Fitting a nanobody to a CinA C-terminal domain

A glutamate stood out on this site, a charged side chain on a helix otherwise rich in leucine, alanine and phenylalanine. It belonged to the target, a CinA C-terminal domain-containing protein from Actinomycetota, and the binder was a 124-residue nanobody. All structures here were computed, and every change in binding reflects a model's prediction for the interface, with nothing measured.

Target: MTALLAARVVKACIDTGVTLATAESLTAGLVAARIAEVPGCSAMLRGGVIAYATDVKAQVLGLNQISLEQVVSEEVASQLAQAATRVLGSDIGVGTTGVAGPDWLAGQPPGTVWIAVFDARSDVTLTTRLELKGDRAAIREGTVFASLELVLALLAKAGE

Starting nanobody: QVQLQESGGGLVQAGGSLKLSCTASGLTFSKYGVGWFRQIARKKREFVASIGGIAGIKNYLDSVKGRFIISRDDAKNTLYLQMNSLKPEDTAVYYCAASNYSLEEEVVDFDGYWGQGTQVTVSS

Predicted complex (target, then binder):
Amino acid sequence: MTALLAARVVKACIDTGVTLATAESLTAGLVAARIAEVPGCSAMLRGGVIAYATDVKAQVLGLNQISLEQVVSEEVASQLAQAATRVLGSDIGVGTTGVAGPDWLAGQPPGTVWIAVFDARSDVTLTTRLELKGDRAAIREGTVFASLELVLALLAKAGE
Amino acid sequence: QVQLQESGGGLVQAGGSLKLSCTASGLTFSKYGVGWFRQIARKKREFVASIGGIAGIKNYLDSVKGRFIISRDDAKNTLYLQMNSLKPEDTAVYYCAASNYSLEEEVVDFDGYWGQGTQVTVSS
Repeated sequence: MTALLAARVVKACIDTGVTLATAESLTAGLVAARIAEVPGCSAMLRGGVIAYATDVKAQVLGLNQISLEQVVSEEVASQLAQAATRVLGSDIGVGTTGVAGPDWLAGQPPGTVWIAVFDARSDVTLTTRLELKGDRAAIREGTVFASLELVLALLAKAGE
Repeated sequence: QVQLQESGGGLVQAGGSLKLSCTASGLTFSKYGVGWFRQIARKKREFVASIGGIAGIKNYLDSVKGRFIISRDDAKNTLYLQMNSLKPEDTAVYYCAASNYSLEEEVVDFDGYWGQGTQVTVSS
């Protein structure tokens, strides 16, 4: 079994001398865990915070006061990514928030996900909104792969 | 209703080329991880190549790297696989797939969309 995207993220970070951390809601640590499957990841993976509950996002990560109605949003994903770099001392932060289902959350259907990746060195953020299909596991796993791909896109922009 | 339809398979001599196509209806390829898998008779399906839905990152099975080229035409919602320098070992049924997941991993038991398959036969 190969985790091709995760291995590419680890190699790209090591090759460019950058570190990465995550702040994860719906994925509950799966992004960091997928990266941790790659031997040598300790050279770039600082860690992650699972900020599942809305109030934990404020209390642990210092996010601006966010109502439940806004928890699945571009703004919250961006703040999670930024907070990951601040709290864990990394160059790059990854933020995930969304609706894994089967129930709706904050007026959003299952599969509605926002991810953000942030480069603290350049103050650049990339975000994307996903409309994922499948059950809870499929939505969480799709978010993991999309997050890793977005990190690679961020790193490619940094080399320009 | 999602439907993926492959075409372009056939019989070809070793060293030859084929180009596979996959047209989708009911989903937009550019929003999914999309790719090609193949199944050699009496074996598990194996990953061949993929394109990511976020940044268009391409991945290839090591044994086809440098010989196969995956591409996507978003305007036609069509995925392609250009297969060059074909070997008898490449003989298989080739399947088009789309998924939330990255397609560089084994996909037999995850929730995705699959085409019907197209036979590629490479004679020595």

Numbering runs sequentially along each chain, without an antibody scheme. In the starting model, the nanobody's CDR2 loop offered backbone hydrogen bonds to that glutamate, the target's Glu149, while CDR3 reached from the target's Leu4 and Leu5 across Phe145 to Lys133. A script chose the nanobody substitutions, and each candidate was compared with the parent, the best design up to then.

1. The CDR2 pair p.Ile54Val + p.Gly56Asn came out ahead in the prediction and became the parent. Valine, one carbon smaller, gave up the target's Thr128 but still rested against Ala146, Glu149 and Leu150. Both positions kept their backbone hydrogen bonds to Glu149. With so little changed, the contacts did not explain the gain.

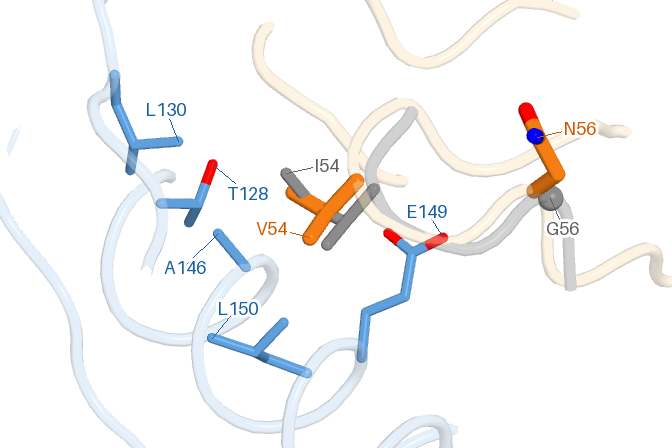
Substitutions p.Ile54Val + p.Gly56Asn near target Thr128, Ala146, Glu149 and Leu150, with old side chains gray, new ones orange and target residues blue. Throughout, dashed lines are the polar contacts of just the one model drawn; only those that persist from model to model count as bonds in the text.

2. With p.Gly52Ser + p.Glu104Asp, the candidate fell far behind in the prediction, and the model could not place it reliably. In the parent, CDR2's Gly52 grazed the target's Glu149, while CDR3's Glu104 lay against Ala3, Leu4, Leu5 and Phe145 and hydrogen-bonded to Leu4's backbone. Either crowding at 52 or shorter reach at 104 could have been responsible.

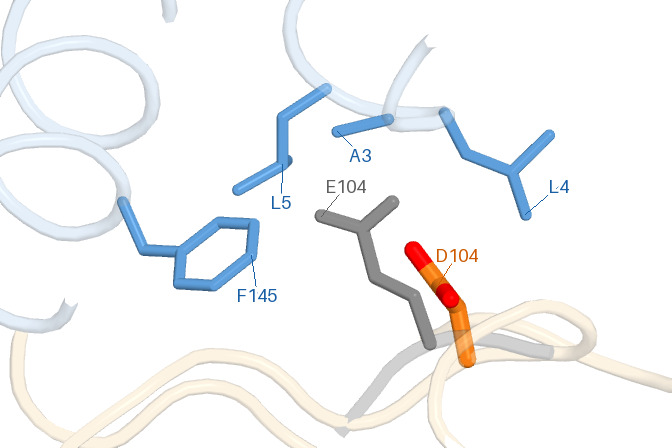
Substitution p.Glu104Asp, laid onto the parent's pose, with target Ala3, Leu4, Leu5 and Phe145.

3. On its own, p.Ile57Phe came out behind in the prediction. The ring still met the target's Glu149 and Leu152, but this CDR2 position lost its backbone hydrogen bond to Glu149, even as the nanobody's Ser102 gained a bond there. The bulkier side chain may have nudged the loop, and isoleucine stayed.

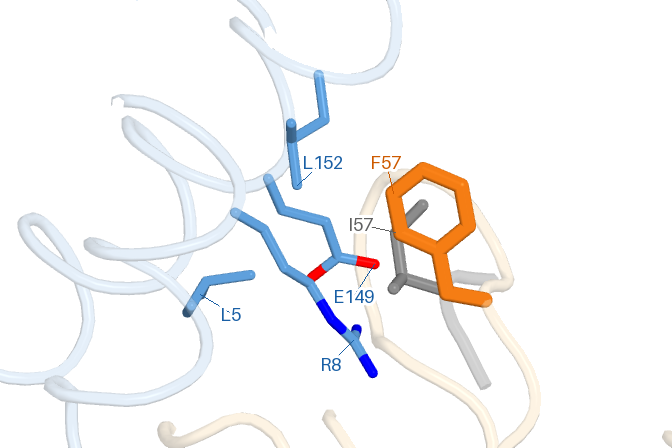
Substitution p.Ile57Phe with target Leu5, Arg8, Glu149 and Leu152.

4. Combining p.Ser102Pro + p.Glu104Asp left the candidate far behind in the prediction. No dependable pose emerged. The parent's Ser102 had leaned on the target's Phe145 and its Glu104 on the first helix, so two nearby CDR3 contacts had been altered together, and their effects could not be separated.

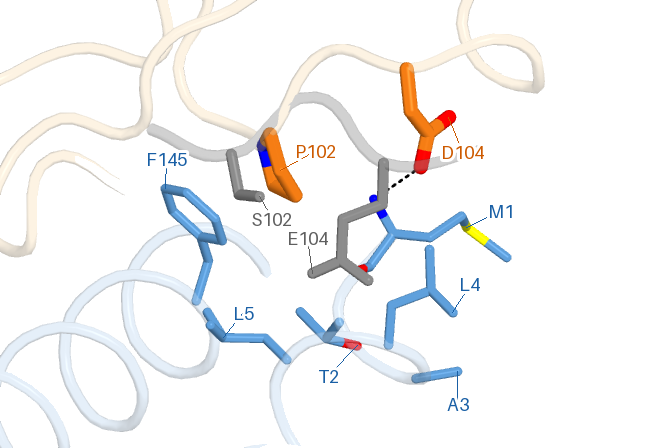
Substitutions p.Ser102Pro + p.Glu104Asp with target Ala3, Leu4, Leu5 and Phe145.

5. Alone, p.Ser102Pro also landed far behind in the prediction, without a convincing pose. Proline was therefore enough to cause such a drop. It restricts the backbone and has no amide hydrogen, so it plausibly disturbed the shape CDR3 took beside the target's Phe145.

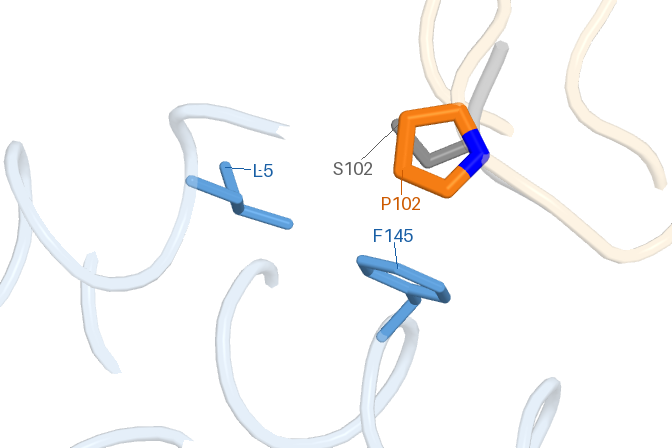
Substitution p.Ser102Pro with target Leu5 and Phe145.

6. The prediction put p.Tyr101Leu + p.Glu104Asp ahead, and both were carried forward. The parent's Tyr101 had faced the target's Leu130 and Leu132, whereas leucine settled on Glu141 and Phe145, a natural partner for a greasy side chain. Asp104 touched less than glutamate had but held on to Leu4 and its backbone. The nanobody's Ser102 gained a hydrogen bond to Glu149, and its Glu106 and Val107 reached Leu4 and Met1, respectively. Meanwhile its Ile57 lost the backbone bond to Glu149, and its Asn100 stopped pressing on Lys133. Neither substitution could take sole credit, but aspartate was evidently acceptable in this setting.

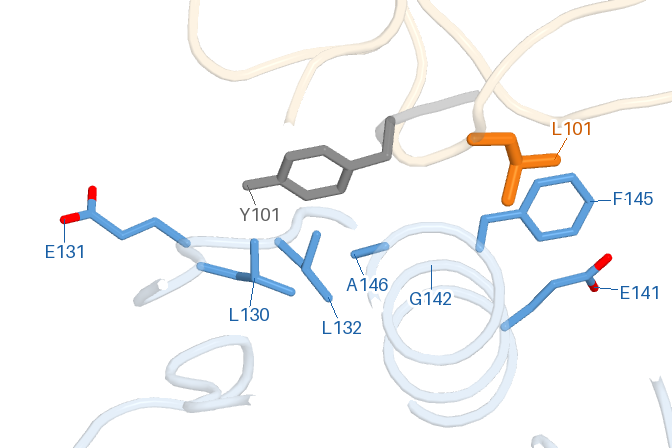
Substitution p.Tyr101Leu with target Leu130, Leu132, Glu141 and Phe145.

7. Next, p.Gly52Arg + p.Leu101Ile came out far behind in the prediction, with no trustworthy pose. Arginine might seem a match for the target's Glu149, but glycine's spot may have offered no room, which would also fit the serine result. Isoleucine, branching closer to the backbone, could equally have spoiled leucine's fit on Glu141 and Phe145.

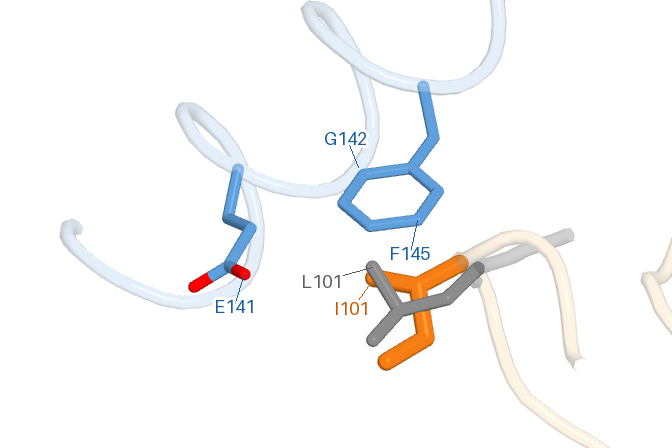
Substitution p.Leu101Ile, laid onto the parent's pose, with target Glu141, Gly142 and Phe145.

8. The candidate with p.Val54Phe + p.Glu105Asp trailed far behind in the prediction and could not be docked with confidence. Val54 had sat against the target's Ala146, Glu149 and Leu150, a space perhaps too tight for a ring. Shortening CDR3's Glu105, which had touched the target's Leu4, may also have mattered.

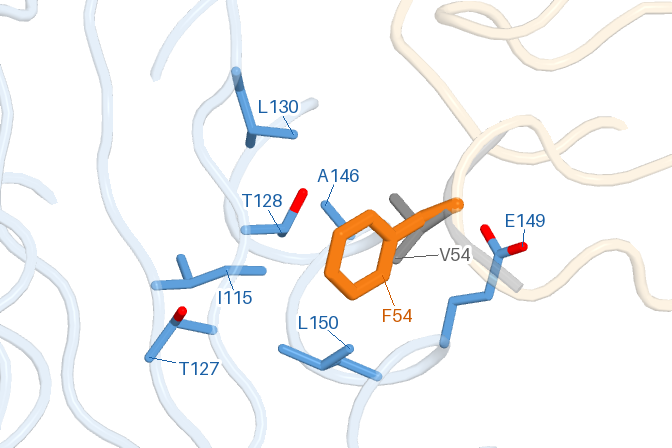
Substitution p.Val54Phe, laid onto the parent's pose, with target Thr128, Ala146, Glu149 and Leu150.

9. Tried on the current parent, p.Ser102Pro again came out far behind in the prediction. The pose was once more uncertain. Here serine had been hydrogen-bonding to the target's Glu149, which proline could not do, but the earlier drop without that bond suggested loop shape as the common cause.

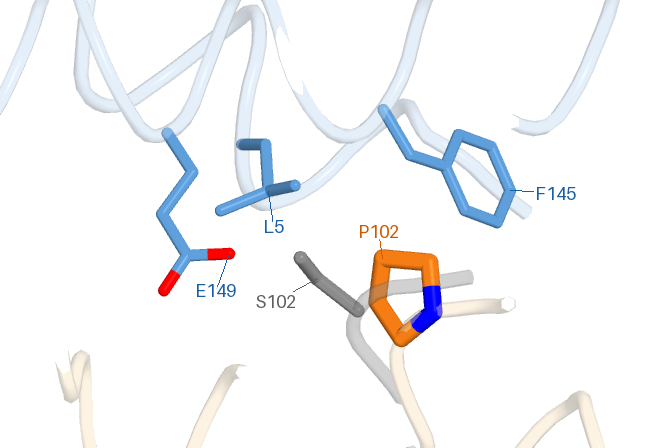
Substitution p.Ser102Pro with target Leu5, Phe145 and Glu149.

10. In CDR1, p.Tyr32Phe moved ahead in the prediction and gave the new parent. Both rings lay against the target's Lys133, whose long carbon chain suits an aromatic neighbor. Only a hydroxyl had been removed, and the unchanged contacts offered no explanation.

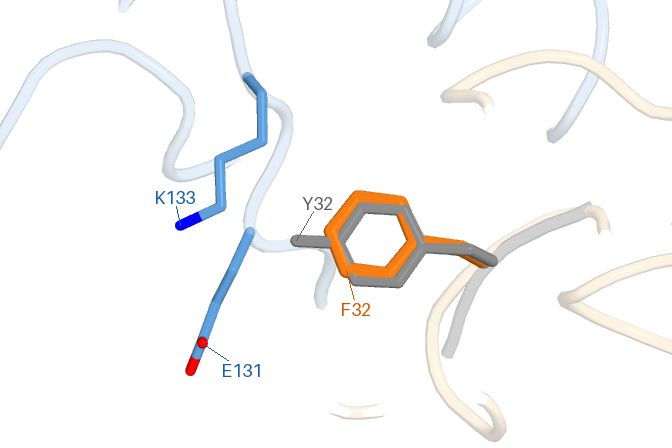
Substitution p.Tyr32Phe with target Glu131 and Lys133.

11. Together, p.Gly53Met + p.Ser102Pro dropped far behind in the prediction. Where CDR2's glycine had only brushed the target's Glu149, methionine bonded to it through the backbone and reached Leu132 and Ala146. Proline sat on Leu5 and Phe145, which serine had scarcely touched. However, the nanobody's Ala55 and Asn56 lost their backbone bonds to Glu149, and its Asn100 lost a bond to Ala138's backbone. The added packing apparently did not repay those losses.

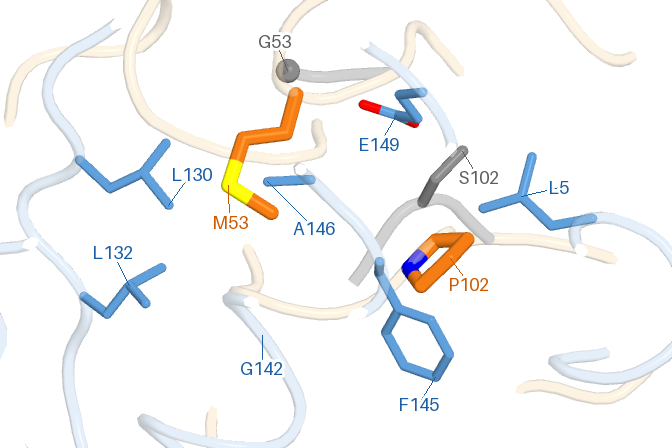
Substitutions p.Gly53Met + p.Ser102Pro with target Leu5, Leu132, Phe145, Ala146 and Glu149.

12. Restoring two starting residues, p.Val54Ile + p.Leu101Tyr, put the candidate far behind in the prediction. Isoleucine matched valine's contacts, and tyrosine added the target's Gly142 to Glu141 and Phe145. Yet the nanobody's Ile57 slipped off Glu149 and its Val107 off Phe145, so the larger side chains may have unseated their neighbors.

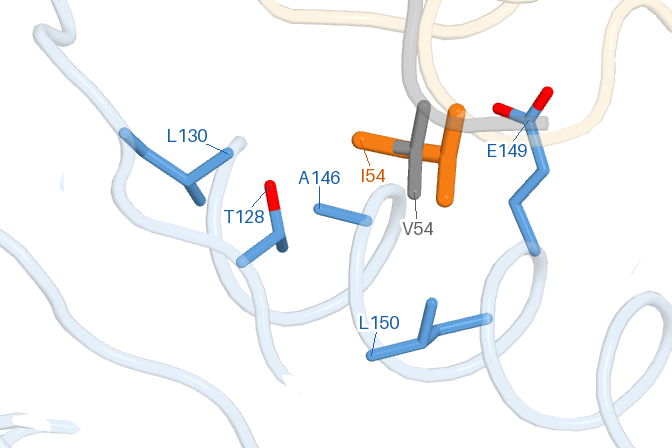
Substitution p.Val54Ile with target Thr128, Ala146, Glu149 and Leu150.

13. With p.Phe32Tyr + p.Tyr113Trp, the candidate came out ahead in the prediction and took over as parent. The restored Tyr32 stayed on the target's Lys133 and now hydrogen-bonded to Glu131's backbone, while the nanobody's Lys31 gained contact with Glu131. In CDR3, tryptophan met Lys133 as tyrosine had, with a broader ring. Since phenylalanine had earlier beaten tyrosine at 32, the preference there may have depended on its partner at 113.

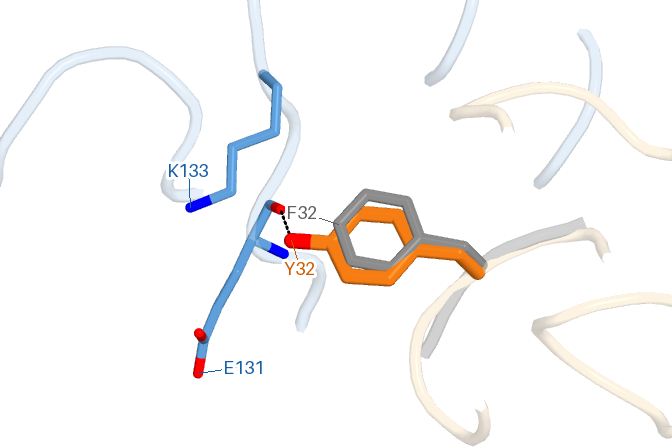
Substitution p.Phe32Tyr with target Glu131 and Lys133.

14. The CDR3 pair p.Asn100Glu + p.Glu106Trp came out far behind in the prediction, with no reliable placement. Asn100 had touched the target's Leu132 and hydrogen-bonded to Lys133's backbone. Glutamate is longer and lacks asparagine's side-chain donor, so it may have fitted poorly, though a bulky tryptophan by the target's Leu4 was also suspect.

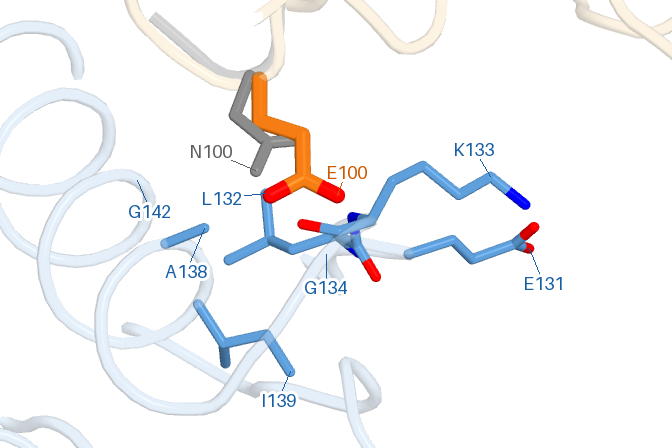
Substitution p.Asn100Glu, laid onto the parent's pose, with target Leu132, Lys133 and Ala138.

15. The prediction placed p.Gly53Phe + p.Glu106Pro far behind. Unlike glycine, phenylalanine reached the target's Leu130, Leu132 and Phe145, but proline gave up Glu106's hold on Leu4. The nanobody's Ile57 and Lys58 gained backbone bonds to Glu149 and Arg8, respectively, while its Lys31 and Tyr32 let go of Glu131 and its Val107 left Phe145. As with methionine, filling position 53 coincided with losses elsewhere, although neither was tested alone.

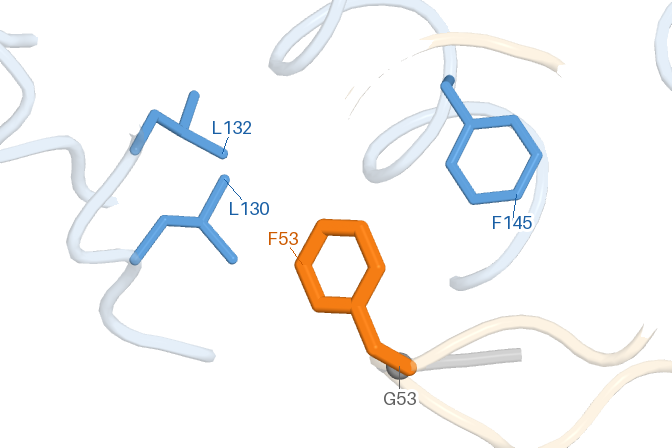
Substitution p.Gly53Phe with target Leu130, Leu132 and Phe145.

16. Within CDR3, p.Ser102Phe + p.Val108Pro came out behind in the prediction. Phenylalanine traded serine's hydrogen bond to the target's Glu149 for packing on Leu5, Phe145 and Glu149. Proline lost valine's faint contact with Met1, and the nanobody's Val107 came away from Phe145. The lost bond or a stiffer loop could each account for the decline.

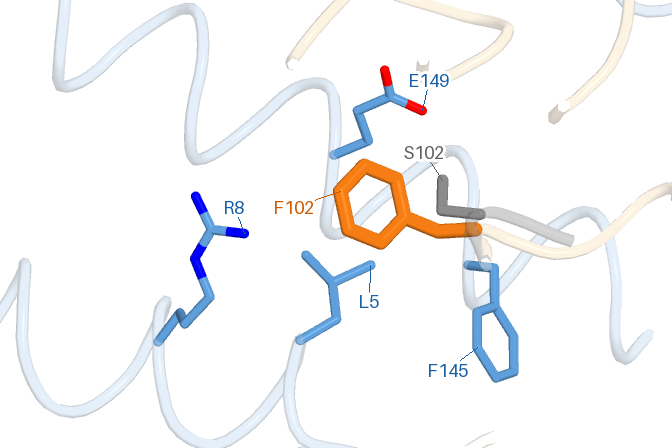
Substitution p.Ser102Phe with target Leu5, Arg8, Phe145 and Glu149.

17. Reverting with p.Val54Ile + p.Trp113Tyr sent the candidate far behind in the prediction. Isoleucine kept valine's contacts and regained the target's Thr128, while tyrosine still lay on Lys133, so the contacts left the drop unexplained. Both returns to Ile54 had fared badly, hinting at a preference for valine, but each had come with a second substitution.

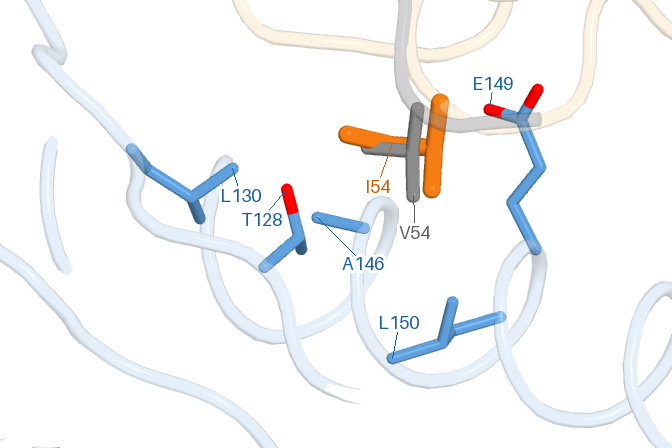
Substitution p.Val54Ile with target Thr128, Ala146, Glu149 and Leu150.

Candidate 13 was the overall best, far ahead of the start in the prediction and with a confidently modelled interface. It carried p.Ile54Val + p.Gly56Asn + p.Tyr101Leu + p.Glu104Asp + p.Tyr113Trp, with position 32 back to its original tyrosine.

Final nanobody: QVQLQESGGGLVQAGGSLKLSCTASGLTFSKYGVGWFRQIARKKREFVASIGGVANIKNYLDSVKGRFIISRDDAKNTLYLQMNSLKPEDTAVYYCAASNLSLDEEVVDFDGWWGQGTQVTVSS

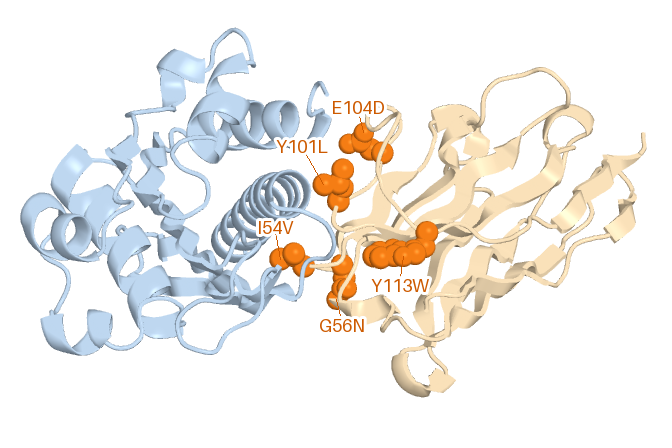
The whole final complex, target pale blue and nanobody pale orange, with side chains that differ from the start as orange spheres.

For this target, the predictions favored surrounding Glu149 with hydrogen bonds, from the backbone of nanobody positions 54 to 56 and from the small, polar Ser102. Modest aliphatic side chains supplied the packing: Val54 on the target's Ala146 and Leu150, Ile57 on Leu152, and Leu101 and Val107 on Phe145. The target's Lys133 was flanked by aromatic Tyr32 and Trp113, with Asn100 bonding to its backbone. At the edges, the nanobody's Lys31 formed a salt bridge with Glu131, its Asn59 bonded to Arg8, and its Asp104 and Glu106 rested on Leu4.

The clearest things to avoid in the nanobody were proline at 102 and phenylalanine at 57, each of which fell behind alone. More tentatively, because the evidence came from paired substitutions, the predictions favored keeping glycine at 52 and 53, asparagine at 100, nothing larger than valine at 54, and no proline at 106 or 108.